The starting design is a 68-residue minibinder that lays two helices across the strands of its target, a nuclear transport factor 2 family protein from Zunongwangia.

Target sequence: MSLRGKKLVEEFYRLFSNEPKEATALLHPEVTLDWYSSTGYRKLNKTNLTDLIKEMNVSYESLRLETYKTIKEDQNVVIYFSYYVKTIENPEEELPFGDFMVIWELKENLLYKGSQISQLPH

Starting binder sequence: MSEEDKEDLKKFLELVKLILRIFKKDLKELEAKEESEEVEEDKKSYRRLIRGLGRFSKNFLKKFFKRQ

Co-folded model of the target and the binder:
């Protein structure tokens, strides 16, 4: 049975840079993500998201998801979580990477339109 | 403040309102449930969500407070 709703979005963030091809497969072809951070606003398309996923894959040994809350309303899913990373050079140490709150509109059981607020460490 | 900055702020505020609306609807349903350890953990996660949204909002708005 394929993942739906909250579990689909949680699986995307669990996969993210750890399993780049599987994570990318969950993105709608016309996906967009509006990203708000302390440095401002940025809009990402599928190419941009795929590039980010690949960059994180080569930058870190692993990425761990800690989900605090996932809420579903119709086709919208809000997820609040933190990422922690292990570096390639010192995989014994786990460091905070950032805190995220994201709302995703799902379409055809894929991530379609997202809006993300983040606080990165530094 | 540039026109781009004004539009970014408007989009951000609409996003915050949307998240809060979804949160309040879900919390109303939770408040109707009988007390249990699971319900209390869910309430705790909502409190964490509210505090988190506050921190995110404050950090994003810092860009704009000094540039009003």
């Amino acid at each position: 049975m394929s993942l739906r709703g909250k579990k689909l979005v949680e699986e995307f963030y669990r996969l993210f840079s750890n399993e780049p091809k599987e994570a990318t497969a969950l993105l709608h072809p016309e996906v967009t993500l509006d990203w708000y951070s302390s440095t401002g606003y940025r809009k990402l398309n599928k190419t941009n998201l795929t590039d980010l996923i690949k960059e994180m894959n080569v930058s870190y040994e692993s990425l761990r998801l800690e989900t605090y809350k996932t809420i579903k309303e119709d086709q919208n899913v809000v997820i609040y979580f933190s990422y922690y990373v292990k570096t390639i050079e010192n995989p014994e140490e786990e460091l905070p990477f950032g805190d995220f709150m994201v709302i995703w509109e799902l379409k055809e059981n894929l991530l379609y339109k997202g809006s993300q607020i983040s606080q990165l460490p530094h | 403040m540039s026109e781009e900055d004004k539009e970014d702020l408007k989009k951000f505020l609409e996003l915050v309102k949307l998240i809060l609306r979804i949160f309040k609807k879900d919390l109303k349903e939770l408040e109707a449930k009988e007390e249990s350890e699971e319900v209390e953990e869910d309430k705790k996660s909502y409190r964490r969500l509210i505090r988190g949204l506050g921190r995110f909002s404050k950090n994003f708005l810092k860009k704009f407070f000094k540039r009003q």

On binder helix 1, F12 and L15 rest against target Y36 and I117, while R21 and K25 form salt bridges with target E73. On helix 2, L49, L53 and F56 gather around target M101, and F60 meets target Y36 and G40. All structures and binding outcomes here are computed predictions, not measurements. Each candidate mutates the template, the best binder up to that point.

## Candidate 1: K25→R

K25→R is predicted to weaken binding. The helix 1 lysine pairs with target E73, and arginine keeps the charge in a larger, flatter group. The candidate cannot be placed reliably on the target, so the cause is unclear. K25 stays.

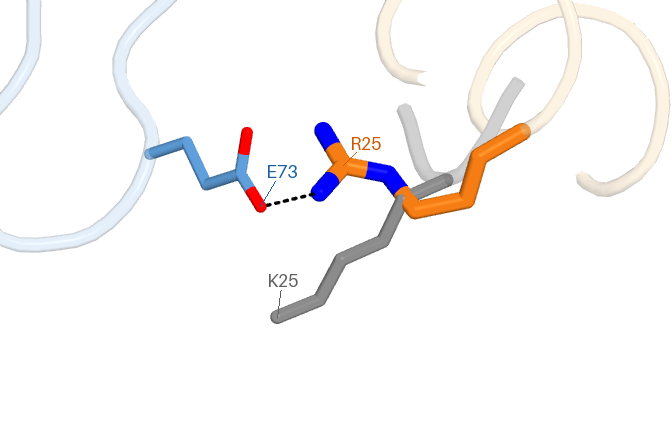
K25→R beside target E73, with the old side chain in gray, the new one in orange and the target residue in blue. Each close-up shows one of several predicted models, with close polar atoms joined by dashes; a bond that most other predictions lack is treated as absent in the text.

## Candidate 2: D8→I + S57→A

Predicted binding is much stronger with D8→I + S57→A, which becomes the template. Binder position 8 lies against target Y41 before and after, and position 57 has no stable target contact in either form. Elsewhere, binder R67 gains a hydrogen bond to the backbone of target S38, while binder R21 loses its salt bridge. Isoleucine plausibly suits the tyrosine ring better than a carboxylate does, and alanine favors helices, but their contributions cannot be separated.

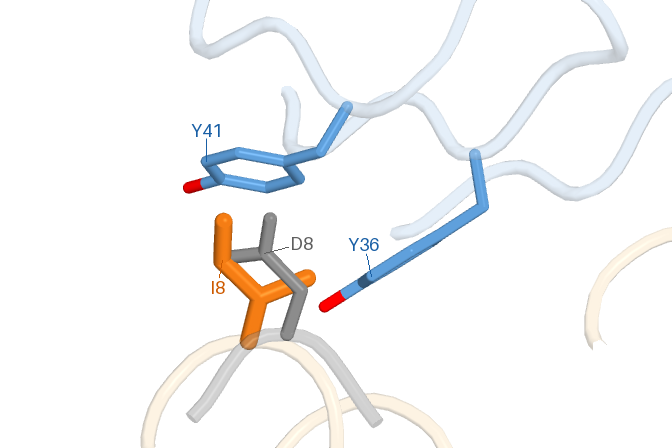
D8→I with target Y36 and Y41.

## Candidate 3: L53→R

L53→R is predicted to destabilize the complex severely and is dropped. The helix 2 leucine sits against target M101, whereas the arginine variant has no dependable bound arrangement. Burying a charge against methionine is a likely cost.

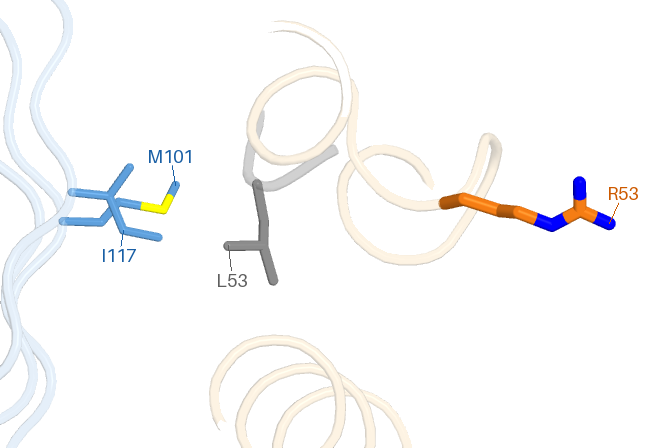
L53→R overlaid on the template's pose, near target M101 and I117.

## Candidate 4: L18→F

With L18→F, the design is predicted to bind far worse, so leucine stays. The new ring on helix 1 keeps leucine's contact with target I103 and also reaches target N76. Binder R21 regains its salt bridge, but binder R67 loses its bond to target S38. The larger side chain may shift the binder, although these contacts do not clearly explain so large a loss.

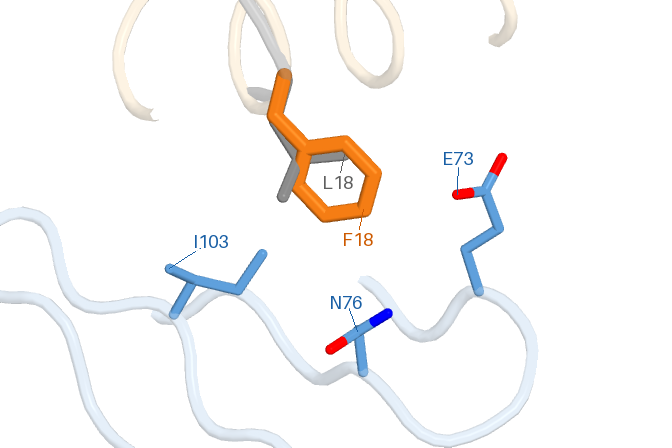
L18→F among target E73, N76 and I103.

## Candidate 5: F56→I + R67→L

F56→I + R67→L leaves predicted binding about the same, and the template stands. Isoleucine keeps target D99, I117 and Q119, loses F100 and M101, and adds S118. Leucine only grazes the target loop where arginine hydrogen-bonds to the backbone of S38 and T39. New bonds from binder R55 to target Y80 and D99 may offset these losses.

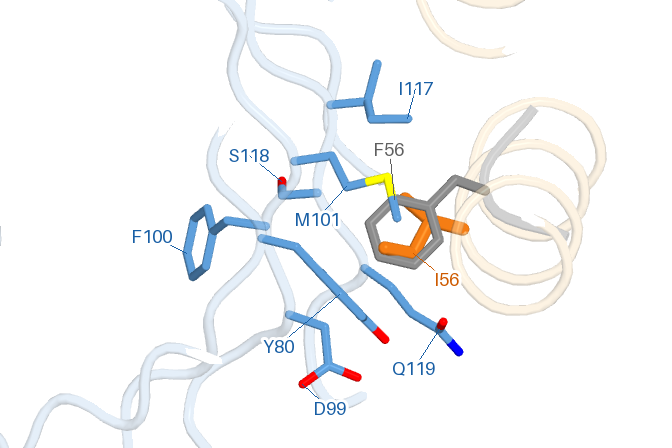
F56→I with target residues including F100, M101, I117 and S118.

## Candidate 6: F12→R + K63→A

F12→R + K63→A is predicted to weaken binding greatly and is discarded. In the template, binder F12 lies against target Y36 and I117, and binder K63 against target S38. The candidate's position is uncertain. A charge on the hydrophobic patch is the likelier problem, but neither mutation is tested alone.

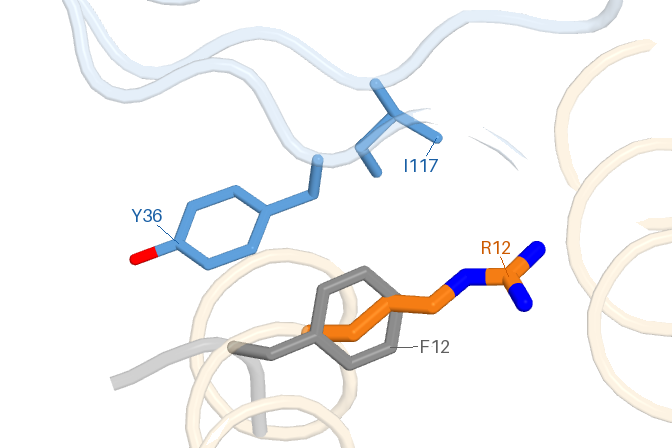
F12→R beside target Y36 and I117.

## Candidate 7: F56→N + F60→S

Predicted binding is far weaker for F56→N + F60→S, and neither is kept. Binder F56 covers the target strands around M101 and I117, and binder F60 meets target Y36. Small polar replacements probably leave these surfaces poorly covered, though no reliable complex is available to show it.

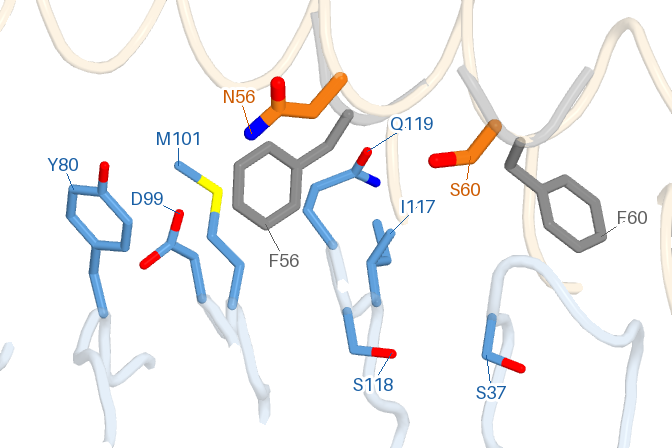
F56→N + F60→S overlaid on the template's pose, with target residues including S37, M101 and I117.

## Candidate 8: L53→F

The L53→F candidate is predicted to bind much worse, and leucine again remains. Phenylalanine is hydrophobic, like target M101 opposite it, yet no convincing placement emerges. Together with the arginine result, this suggests that the site has little room for anything larger than leucine.

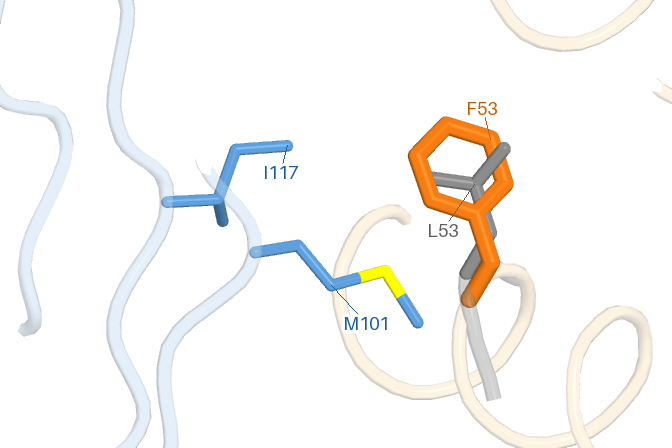
L53→F superimposed on the template's pose, beside target M101 and I117.

## Candidate 9: F12→D + N59→S

F12→D + N59→S is predicted to destabilize the complex sharply and is set aside. It removes both the ring against target Y36 and I117 and the amide that hydrogen-bonds to target Q119. The new contacts are unresolved. As in candidate 6, a charge at binder position 12 is suspect, but a second mutation clouds the inference.

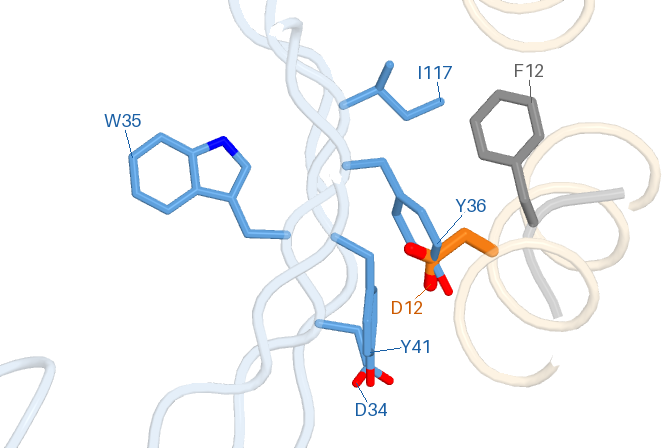
F12→D laid onto the template's pose, near target D34, W35, Y36, Y41 and I117.

## Candidate 10: I22→R

I22→R makes predicted binding much weaker and is not retained. The helix 1 isoleucine leans on target E73, so arginine might seem to offer a salt bridge, but the candidate has no well-defined binding mode. Nearby target I71 and V78 may favor a compact nonpolar neighbor.

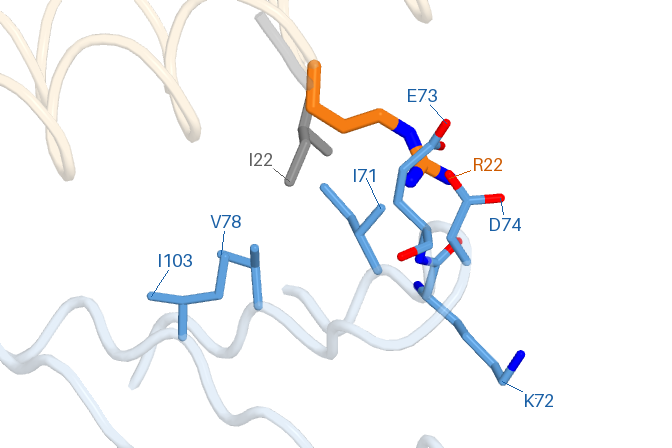
I22→R overlaid on the template's pose, with target residues including I71, E73 and V78.

## Candidate 11: I22→N

I22→N is also predicted to bind far worse, leaving the template unchanged. Nothing trustworthy can be said of its contacts. Because asparagine is small and neutral, bulk and charge cannot explain both results at this position, and lost hydrophobic packing is the more likely shared cause.

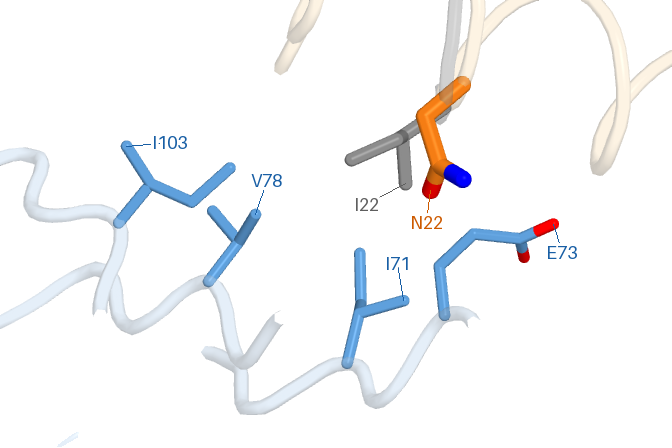
I22→N placed in the template's pose, near target I71, E73, V78 and I103.

## Candidate 12: F12→P + F56→G

F12→P + F56→G is predicted to weaken binding drastically and is dropped. Both rings touch target I117 in the template, and the candidate has no credible docked structure. Proline and glycine also tend to disrupt helices, so both packing and folding may suffer.

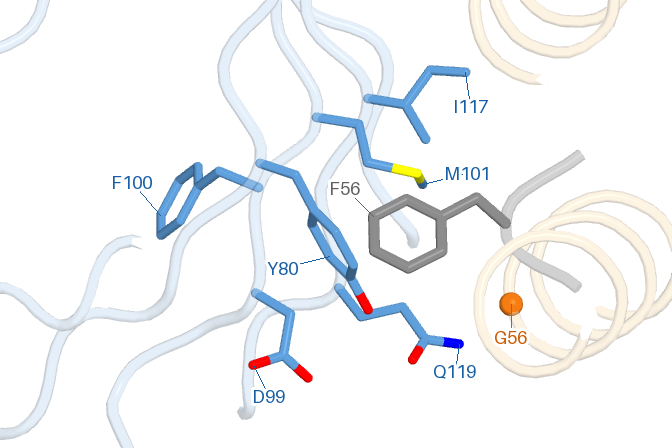
F56→G with target Y80, D99, F100, M101, I117 and Q119.

## Candidate 13: F56→L

F56→L is predicted to strengthen binding and joins the template. Leucine gives up target F100, keeps D99, M101, I117 and Q119, and adds S118. Binder S45 and R55 gain hydrogen bonds to target K69 and Y80, respectively, while those to target Q119 and T39 disappear. An aromatic ring thus appears unnecessary here, and a smaller hydrophobic side chain may let helix 2 settle more comfortably.

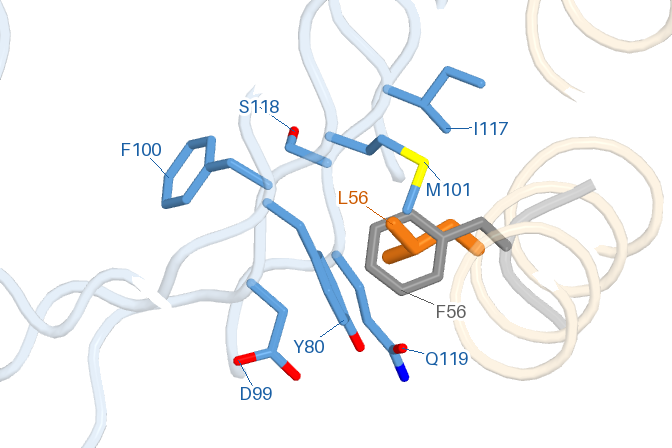
F56→L with target residues including F100, M101, I117 and S118.

## Candidate 14: F23→A

F23→A is predicted to stabilize the complex and is carried forward. The helix 1 phenylalanine contacts target I71, V78 and M101, whereas alanine scarcely reaches I71. However, binder I19 now meets target V78 and M101, and binder R48 meets target Y68. Removing the ring seems to let other side chains fit the surface better.

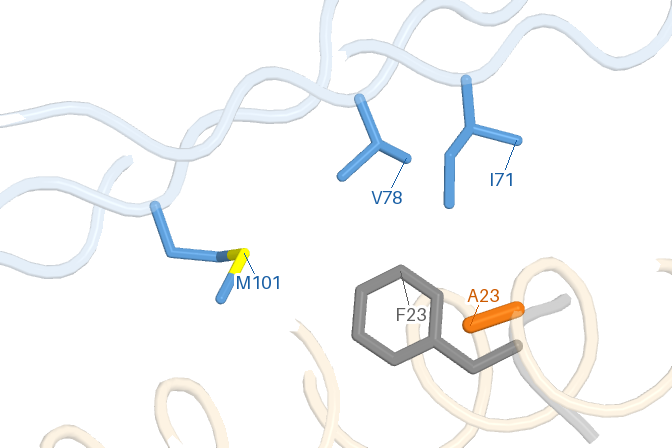
F23→A opposite target I71, V78 and M101.

## Candidate 15: Y46→M

Predicted binding is essentially unchanged by Y46→M, so tyrosine stays. On helix 2, methionine retains the contact with target I71 but loses target K69. Binder I22 also comes against target I71, which may compensate.

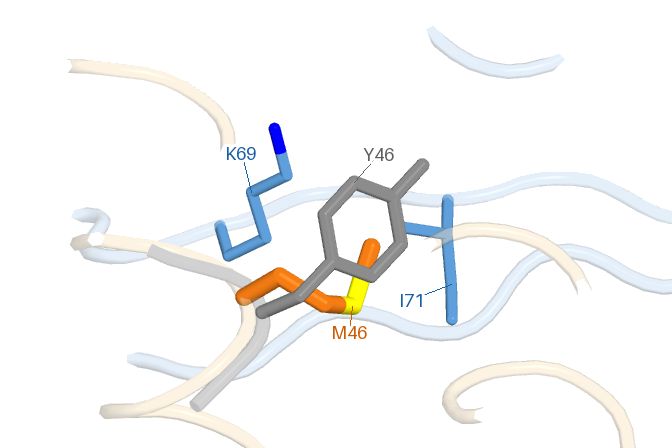
Y46→M beside target K69 and I71.

## Candidate 16: R48→Y

The R48→Y candidate is predicted to bind about as well as the template and is not adopted. Tyrosine on helix 2 preserves arginine's packing against target Y68 and extends to target Y80. The added aromatic contact brings no evident benefit.

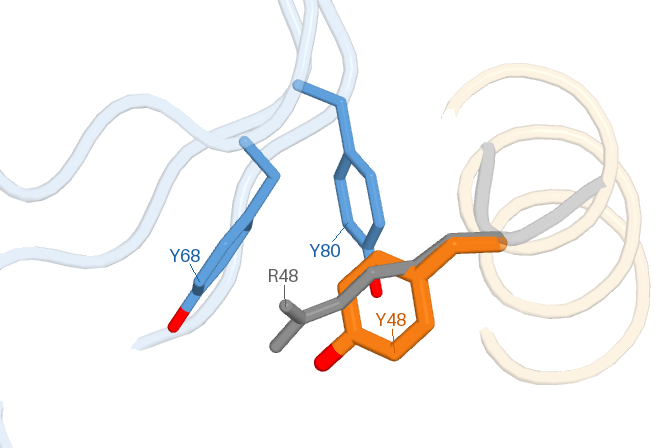
R48→Y with target Y68 and Y80.

## Candidate 17: K63→D

K63→D has little effect on predicted binding, and lysine is kept. Either side chain rests against target S38, while binder N59 switches its hydrogen bond from target S38 to Q119. Charge seems to matter little beside this neutral loop residue.

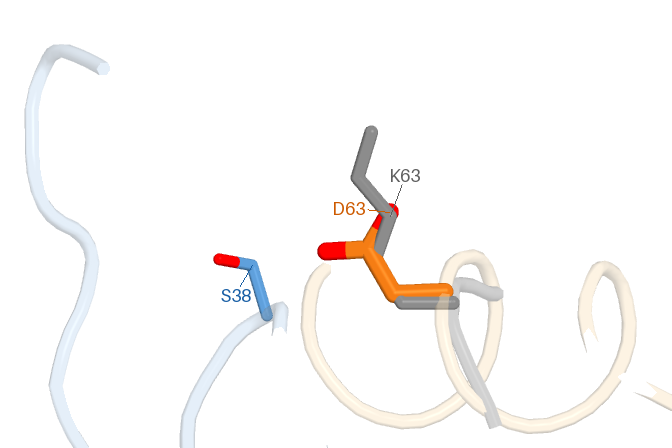
K63→D next to target S38.

## Candidate 18: K11→F

With K11→F, predicted binding holds roughly level, and the template is retained. The helix 1 lysine forms a salt bridge with target D34 and a hydrogen bond to target Y41. Phenylalanine loses both and only brushes target Y36. These polar bonds may add little because water competes for the same groups.

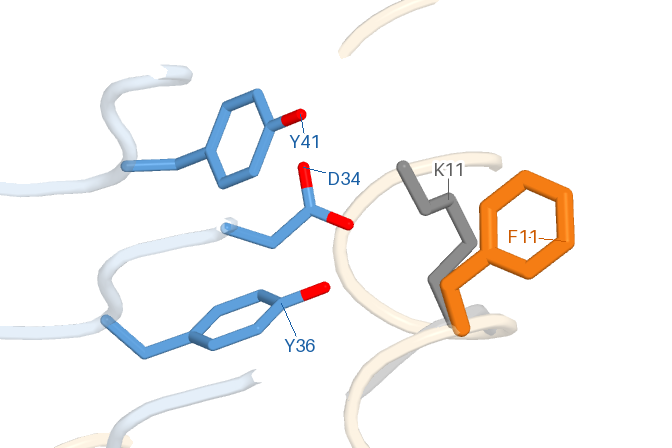
K11→F near target D34, Y36 and Y41.

## The resulting design

Candidate 14 is the best overall. It carries D8→I + F23→A + F56→L + S57→A and is predicted to bind far better than the starting design.

Final binder sequence: MSEEDKEILKKFLELVKLILRIAKKDLKELEAKEESEEVEEDKKSYRRLIRGLGRLAKNFLKKFFKRQ

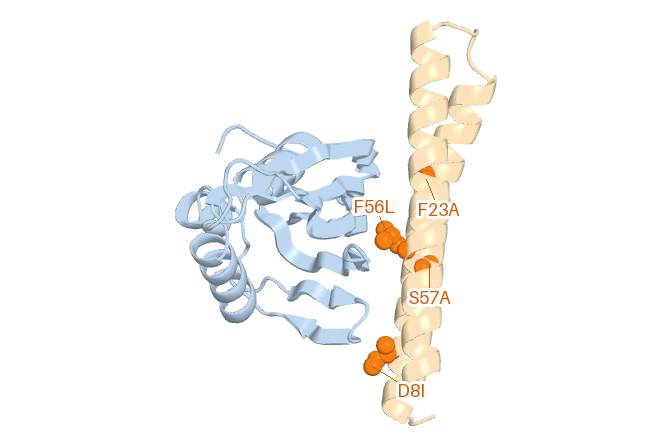
The final complex, with the target in pale blue, the binder in pale orange and side chains that differ from the start as orange spheres.

The predictions favor a closely fitted hydrophobic face across the target's strands. On binder helix 1, this means L18 against target I103, I22 beside target E73, and a small residue at 23, which appears to let I19 reach target V78 and M101. Binder I8 on target Y41, and binder F12 and F60 around target Y36, also seem favored, although that evidence comes from paired mutations. On helix 2, leucine is preferred at both 53 and 56, over target M101.

Among the binder's more polar positions, lysine is favored over arginine at 25, while 11, 46, 48 and 63 tolerate the replacements tried. The predictions argue against extra bulk at 18, 23 and 53 and against polar or charged residues at 22. Less directly, they also disfavor polar or helix-breaking residues in place of the hydrophobic side chains at 12, 56 and 60.